# A nanobody on the helical face of a STAS domain

The surface this nanobody covers is built from helices and the short loops at their ends, with oily side chains lying among lysines and glutamates. It belongs to a STAS domain-containing protein from Pseudoalteromonas. Every structure here is computed, and the effect of each edit is inferred from a model's assessment of the interface, not from measurement.

Target: MIGHGKISCTWQSNILHLNVFGPFNVIGVKSAFEELKKQATICSQDTWYRIDVIDEQTLGCPEVMKIIGQTYVWSLENNCQMIAIVCANRVQLSLLNAFIEKSGLNIRAFTNQEEAIATLHNLSTQRG

Starting nanobody: EVQLVESGGGLVQAGGSLRLSCVASGIGALLIKLAWYRQPPGNERDWVATIFLKRTDYADSVKGRFTVSRDNAKNTLYLQMNSLEPEDTATYYCWDEFEKIWGQGTLVTVSS

In silico complex, binder last:
Amino acid sequence: MIGHGKISCTWQSNILHLNVFGPFNVIGVKSAFEELKKQATICSQDTWYRIDVIDEQTLGCPEVMKIIGQTYVWSLENNCQMIAIVCANRVQLSLLNAFIEKSGLNIRAFTNQEEAIATLHNLSTQRG
Amino acid sequence: EVQLVESGGGLVQAGGSLRLSCVASGIGALLIKLAWYRQPPGNERDWVATIFLKRTDYADSVKGRFTVSRDNAKNTLYLQMNSLEPEDTATYYCWDEFEKIWGQGTLVTVSS
């Protein structure tokens, strides 16, 4: 029963902000996924957006990365319109961009948090 | 490293039902964009159904009779086949578009 890693979640309007603190083990990332589900369903919104600010230790072993990917799929299946990921470094940016291109999921990676927030705000106001 | 294994095929009479499963195994398996194809005896592989997130799409020949679904907790894709016809006889394959891999196939035979 020793999970590593955590998230903190804050709603600002219809944008769910996650601050993500690695490193994660499998127990830890599964626990974070359950917390994400709980926080996302508290706000019974028809549409929402997600922004993750990840630290340098967030991306981990293949099984942890699989579960992180499952959190993206779950969100997009549950009325999340887009996910922005603010990377801590260029290695993370490159890895996430490759995943985004391969998967076709509506996700964008950034290195600047203010740019990510502005992008989601512009999309949110255009869609309602 | 990711593998797909279909099961649930068999012999069924016309009008019957079968549920096919495709279980994904291996590190890094994600069920993002998945499809069912079928290969009738002596013919090419034909598209049957696709699931991408919550969106599903079907070939005209199976609409209303077949339902594709998935269970991400079990890493499993399903094909529910109802009102089966002899023309549905084929080897059924699952396809993972993200991983670019095929399963080995499961044979469905529909008798008159």

Residues are numbered sequentially along each chain, not by an antibody scheme. Each mutant is built on the best design so far, the incumbent, and compared with it.

At the start, the binder's CDR1 loop sets Ile27 against target Pro62, Leu30 against Lys66, Gly69 and Phe99, and Ile32 against Phe99, Ser103 and Leu105. Binder Phe52 and Leu53, in CDR2, also meet target Leu105, and Phe98 in CDR3 lies on target Phe99, Lys102 and Ser103. Target Glu77 takes a backbone hydrogen bond from binder Lys54 and forms a salt bridge with Arg70 of the binder's framework.

## Around the target's Phe99

The pair A29G and I32V is likely a setback. Binder position 29 only grazes target Lys66 either way. Valine at 32, one carbon shorter than isoleucine, keeps target Ser103 and Leu105 but no longer reaches Phe99, and binder Leu30 slips off Lys66. Thinner packing or a floppier loop could each be responsible.

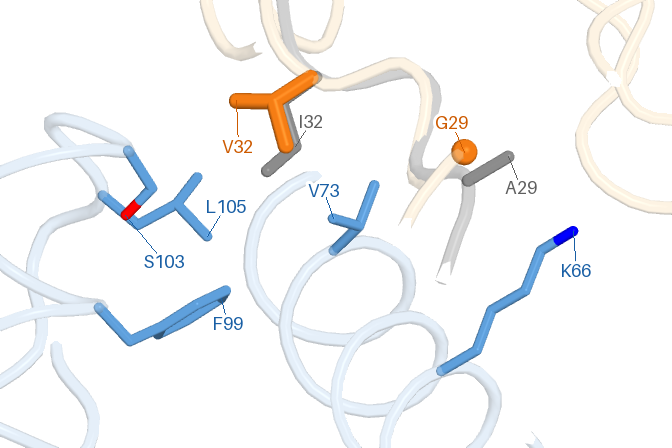
I32V and A29G near target Lys66, Phe99, Ser103 and Leu105, with old side chains in gray, new ones in orange and target residues in blue. Each close-up shows one of several predicted models, with close polar atoms joined by dashes; some don't hold up in repeat predictions, and the text doesn't count them.

Carrying F98E, the modelled complex appears far less stable than the incumbent. The binder's ring lay against target Phe99, Lys102 and Ser103, and with glutamate there is no reliable docking at all. A nearby lysine might seem to invite an acid, but this spot apparently favors nonpolar surface.

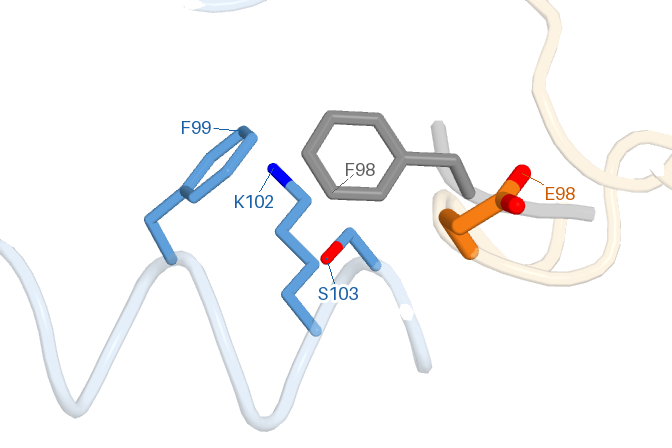
F98E beside target Phe99, Lys102 and Ser103.

Introducing F52I and F98I lowers the predicted affinity. Binder Ile52 loses the ring's hold on target Leu105, while Ile98 keeps Lys102 and Ser103 but misses Phe99, as Ile32 now does too. A new salt bridge from binder Glu99 to target Lys102 does not compensate. Both replacements are hydrophobic, which suggests that reach and shape also matter.

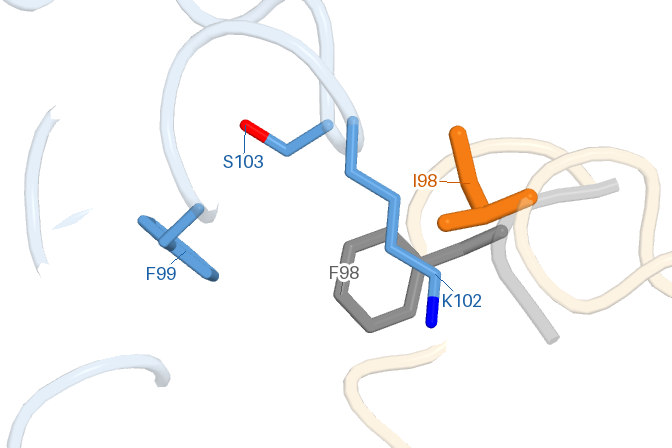
F98I beside target Phe99, Lys102 and Ser103.

## From Pro62 across to Glu77 and Leu105

I27M with L53F is likely a large setback. Binder residue 27 trades target Pro62 for Val26 and Glu63. Phe53 adds target Leu76 to leucine's Glu77 and Leu105, and Ile32 picks up Val73. However, binder Lys54 loses both its packing and its hydrogen bond with Glu77. The bulky ring may displace its neighbor, though either edit could be at fault.

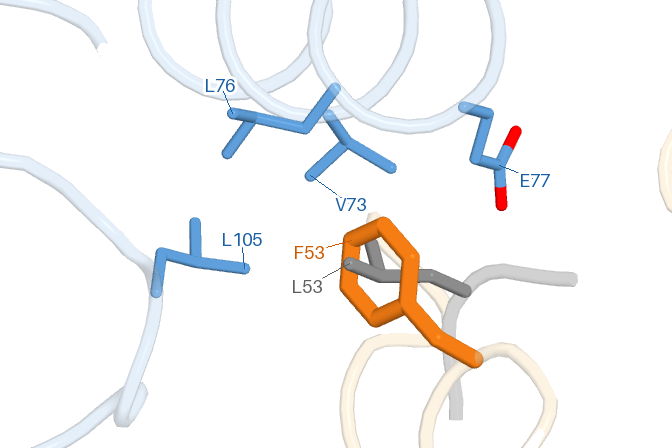
L53F among target Val73, Leu76, Glu77 and Leu105.

With I27K and F98Q, the predicted complex appears less stable than the incumbent. Binder Lys27 only brushes target Pro62, where isoleucine sat snugly. Gln98 retains target Lys102 and Ser103 but gives up Phe99. As with isoleucine at 98, binder Glu99 pairs with Lys102 without rescuing the mutant.

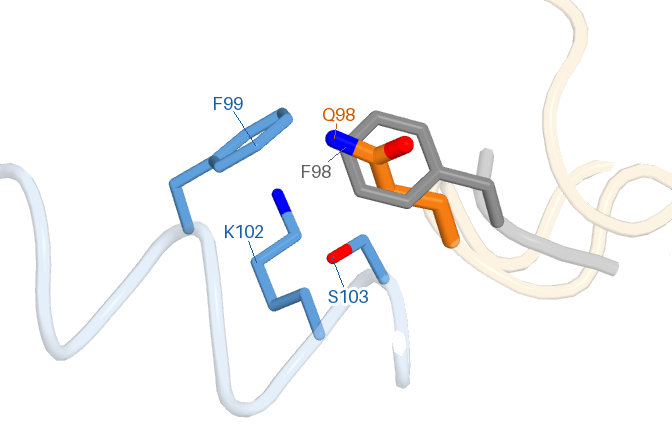
F98Q beside target Phe99, Lys102 and Ser103.

Introducing L53K sharply reduces the expected affinity. Leucine rested on target Glu77 and Leu105, whereas the lysine mutant finds no dependable pose. Despite the acid next door, this looks like a nonpolar seat, where burying a charge would be costly.

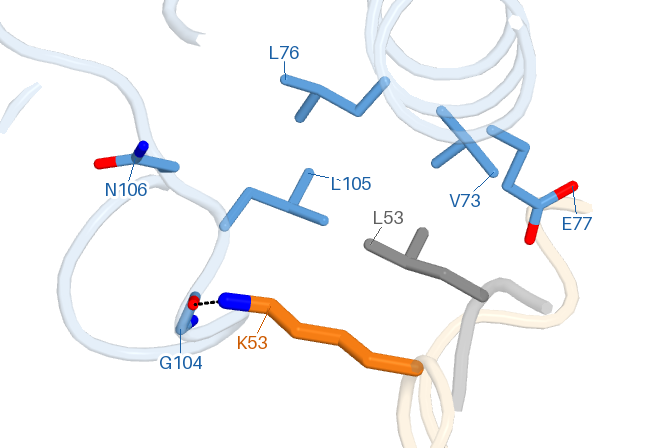
L53K near target Val73, Leu76, Glu77 and Leu105.

L30K together with F98M is likely a major setback. Both original side chains leaned on target Phe99, and without them the binder cannot be placed with confidence. Lysine at 30 would face the like charge of target Lys66, and methionine offers no flat ring, but their effects cannot be separated.

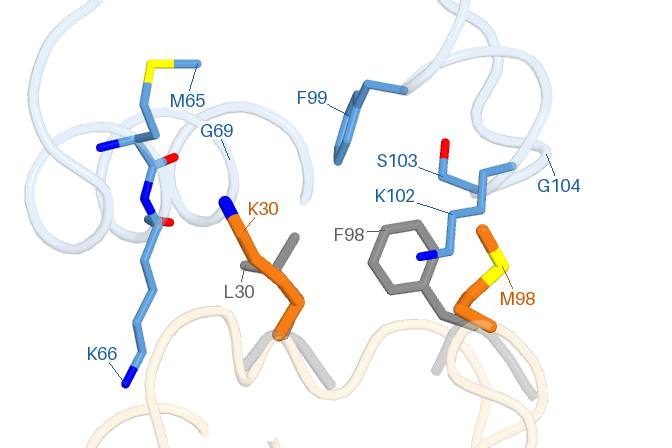
F98M and L30K, laid onto the earlier design's pose, near target Lys66, Gly69, Phe99, Lys102 and Ser103.

Carrying F52Q, the computed complex appears less stable than the incumbent. The binder's ring covered target Leu105, while glutamine merely skims Gly104. Binder Leu53 gains target Leu76, yet the result suggests that Leu105 needs a nonpolar partner at 52.

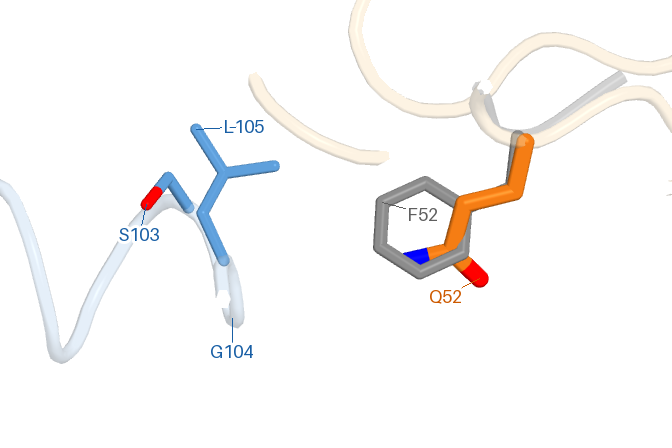
F52Q beside target Ser103, Gly104 and Leu105.

## Between Lys66 and Lys102

Introducing L30M raises the predicted affinity, and this mutant becomes the incumbent. Methionine keeps leucine's contacts with target Lys66, Gly69 and Phe99 and adds Gln70, while binder Ile27 gains target Glu63. Glycine leaves an open patch on a helix, and a long, flexible, unbranched side chain may lie across it more comfortably.

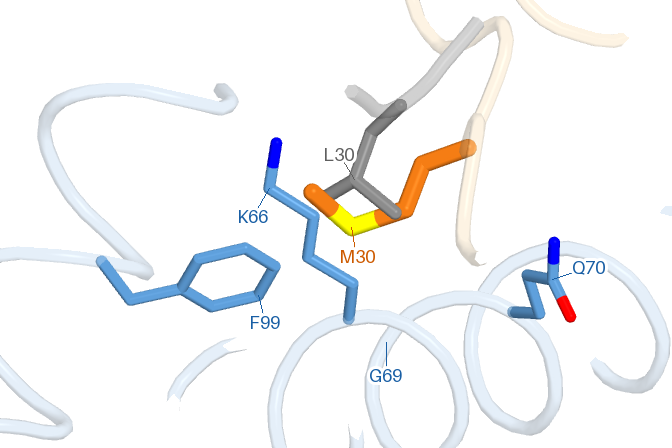
L30M against target Lys66, Gly69, Gln70 and Phe99.

F98Y with K100D is likely an improvement, and both edits are carried forward. Binder Tyr98 sits on target Phe99, Lys102 and Ser103 just as phenylalanine did, with the same backbone hydrogen bond to Lys102. Position 100 has no lasting target contact before or after, so the contacts do not explain the gain.

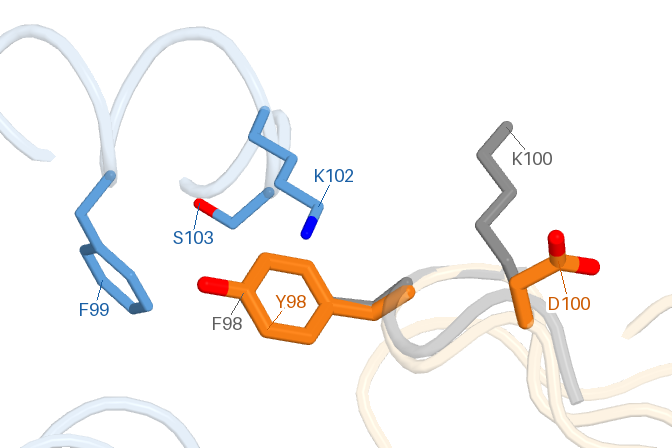
F98Y and K100D, with target Phe99, Lys102 and Ser103.

With the reversions M30L and Y98F, the modelled complex appears less stable than the incumbent. Binder position 98 keeps its contacts. Leu30 meets target Gly69, Gln70 and Phe99 but lacks methionine's contact with Lys66, and binder Leu53 leaves target Leu76. Asp100 alone evidently cannot sustain the incumbent's advantage.

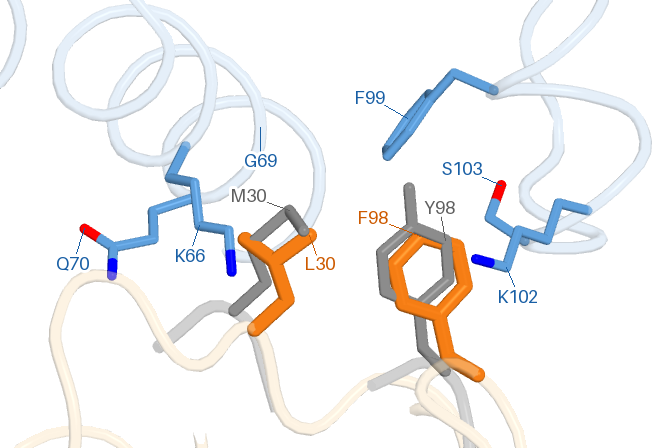
M30L and Y98F near target Lys66, Gly69, Gln70, Phe99, Lys102 and Ser103.

Introducing A29D and E99W greatly lowers the predicted affinity. In the incumbent, binder Ala29 hydrogen-bonds through its backbone to target Gln70, and binder Glu99 forms a salt bridge with target Lys66. Both links vanish: Asp29 only grazes Lys66, and Trp99 finds no consistent partner. Either loss could matter.

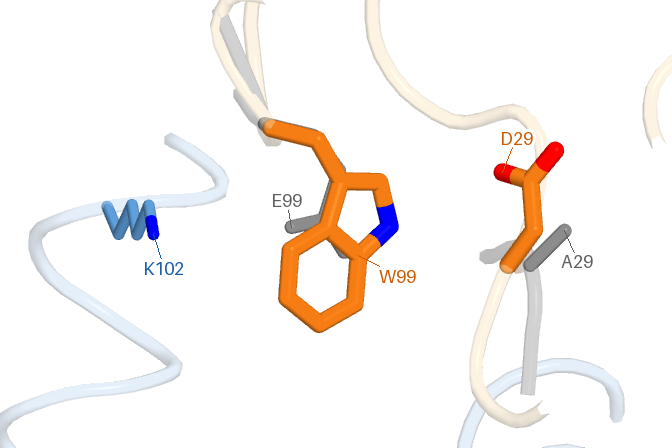
A29D and E99W with target Lys102, the old binder laid onto the new pose.

## The Val26 and Leu76 flanks

G28F with L53I is likely an improvement, and the pair joins the incumbent. Binder Gly28 hardly met the target, whereas phenylalanine lies against Val26, Glu63, Lys66 and Ile67, among nonpolar groups and the carbon stems of charged ones. Binder Ile53 keeps target Leu76, Glu77 and Leu105 and adds Val73. Hydrogen bonds also appear from the backbone of binder Ile27 to target Gln70 and from binder Lys54 to target Asn79. Both edits plausibly contribute.

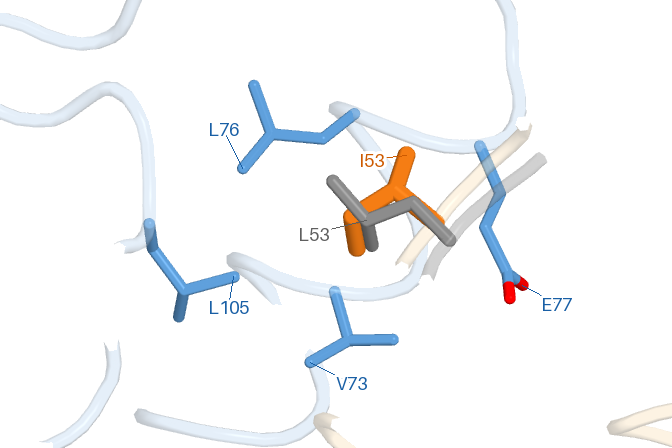
L53I among target Val73, Leu76, Glu77 and Leu105.

Carrying F28N and F52Y, the predicted complex appears far less stable than the incumbent, with no trustworthy pose. Asparagine is small and polar for the patch that binder Phe28 covered. Tyrosine adds a hydroxyl to the ring that rested on target Gly104 and Leu105, perhaps where there is no room. The blame cannot be divided.

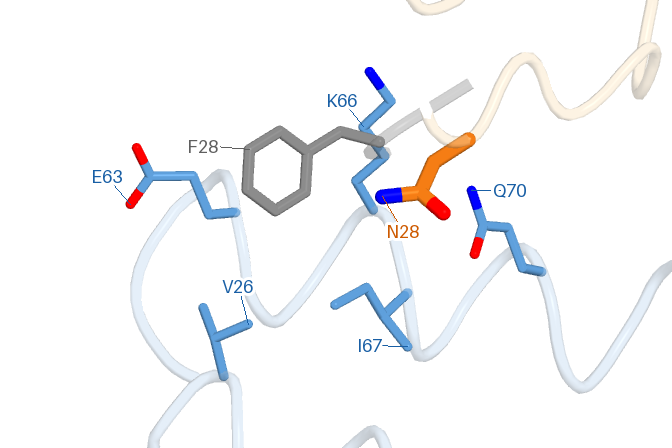
F28N near target Val26, Glu63, Lys66, Ile67 and Gln70.

## The Gly69 patch and its surroundings

Introducing M30I decreases the expected affinity. Isoleucine still meets target Lys66 and Gly69 but falls short of Phe99. Since this edit comes alone, it supports the idea that binder position 30 benefits from length as well as hydrophobicity.

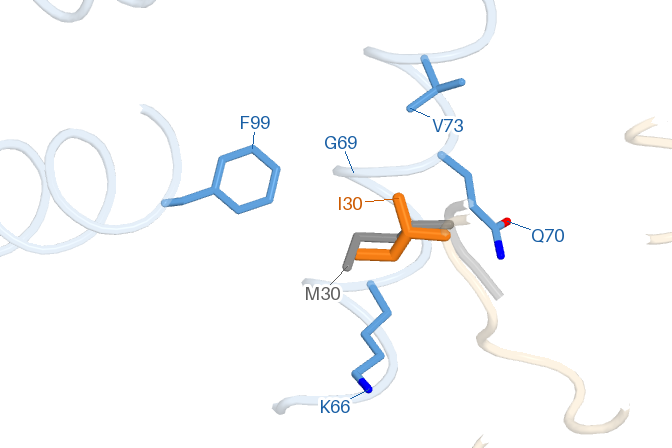
M30I near target Lys66, Gly69, Gln70 and Phe99.

M30L with F52M is likely a large setback. Binder Leu30 swaps target Phe99 for Gln70, and Met52 has no stable contact where the ring met Gly104 and Leu105. Binder Lys54 also lets go of target Glu77 and Asn79, and Phe28 of Val26, as though the whole interface loosens.

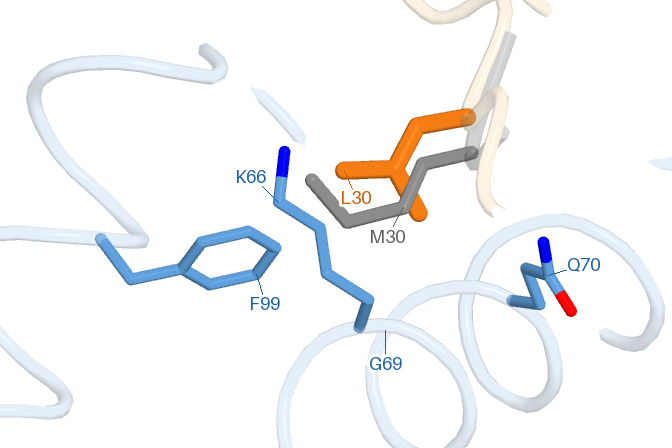
M30L near target Lys66, Gly69, Gln70 and Phe99.

With F28M and F52Q, the computed complex appears much less stable than the incumbent. Binder Met28 keeps target Glu63 and Lys66 but misses the nonpolar Val26 and Ile67. Gln52 fails to hold Gly104 or Leu105, and binder Lys54 again loses Glu77 and Asn79. That repeat suggests the ring at 52 helps position CDR2.

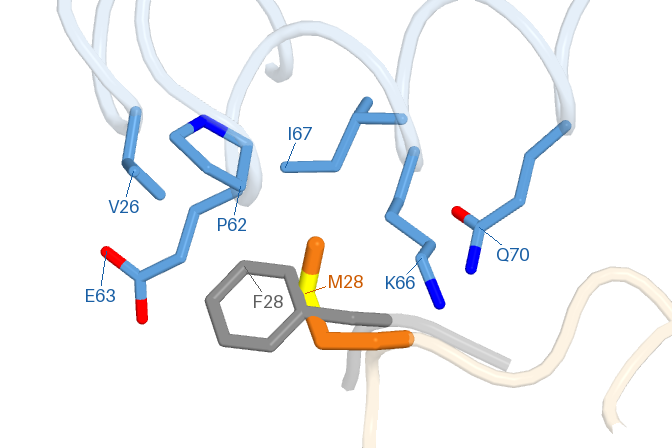
F28M near target Val26, Glu63, Lys66 and Ile67.

Introducing M30I and I53L cuts the predicted affinity steeply. Binder Ile30 again misses target Phe99, Leu53 gives up Val73, and Lys54 loses its hydrogen bond to Asn79. The drop exceeds that of M30I alone, which points to a contribution from isoleucine at 53.

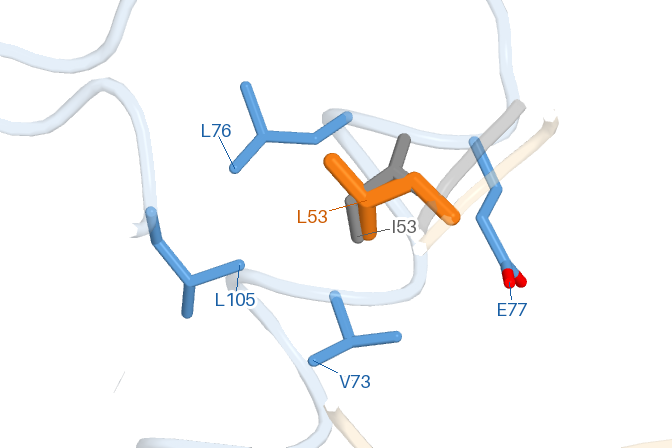
I53L among target Val73, Leu76, Glu77 and Leu105.

F28G with M30L is likely a major setback. Without the ring, binder position 28 only skims target Lys66 and Gln70, and Leu30 touches Gln70 in place of Phe99. Binder Ile27 gains target Glu63 but loses its backbone bond to Gln70, and Ile53 leaves Val73. The two CDR1 residues seem to steady contacts beyond their own.

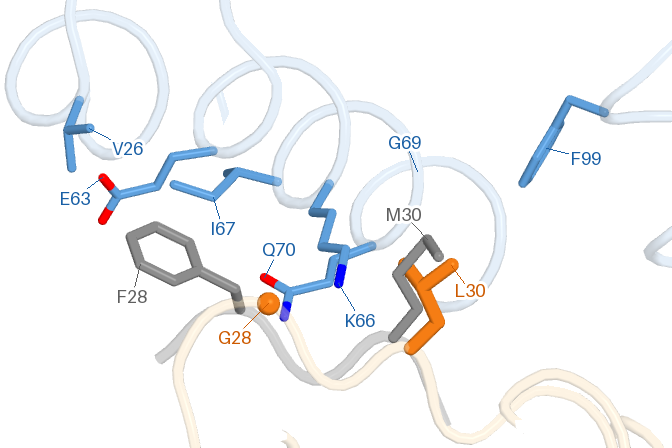
M30L and F28G near target Val26, Glu63, Lys66, Ile67, Gly69 and Phe99.

## What this surface asks of a binder

The best design overall carries G28F, L30M, L53I, F98Y and K100D. Its modelled interface is confident, and it is predicted to bind far better than the starting nanobody.

Final nanobody: EVQLVESGGGLVQAGGSLRLSCVASGIFAMLIKLAWYRQPPGNERDWVATIFIKRTDYADSVKGRFTVSRDNAKNTLYLQMNSLEPEDTATYYCWDEYEDIWGQGTLVTVSS

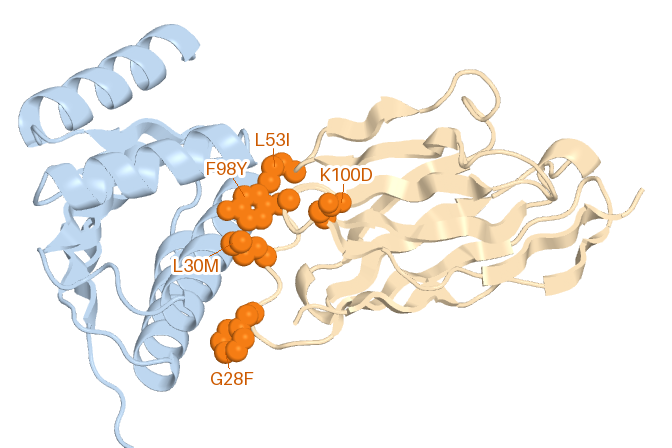
The whole final complex, with the target in pale blue, the binder in pale orange and side chains that differ from the start as orange spheres.

The predictions favor well-fitted nonpolar side chains across this face. In CDR1, that means phenylalanine at 28 over target Val26 and Ile67, methionine at 30 spanning Lys66, Gly69 and Phe99, and isoleucine at 32 between Phe99 and Leu105. In CDR2, they favor phenylalanine at 52 on target Leu105 and isoleucine at 53 reaching Val73. In CDR3, position 98 does best with an aromatic ring against target Phe99. The support is most direct at 30, 52, 53 and 98, each of which was edited alone.

Polar links complete the favored interface. The CDR1 backbone bonds to target Gln70, binder Glu99 pairs with Lys66, Lys54 bonds to Asn79, and framework Arg70 and Asn72 hold Glu77.

The predictions disfavor charges at binder positions 53 and 98, even with an opposite charge close by. They also disfavor giving up the rings at 28, 52 and 98, or using a side chain at 30 that falls short of target Phe99.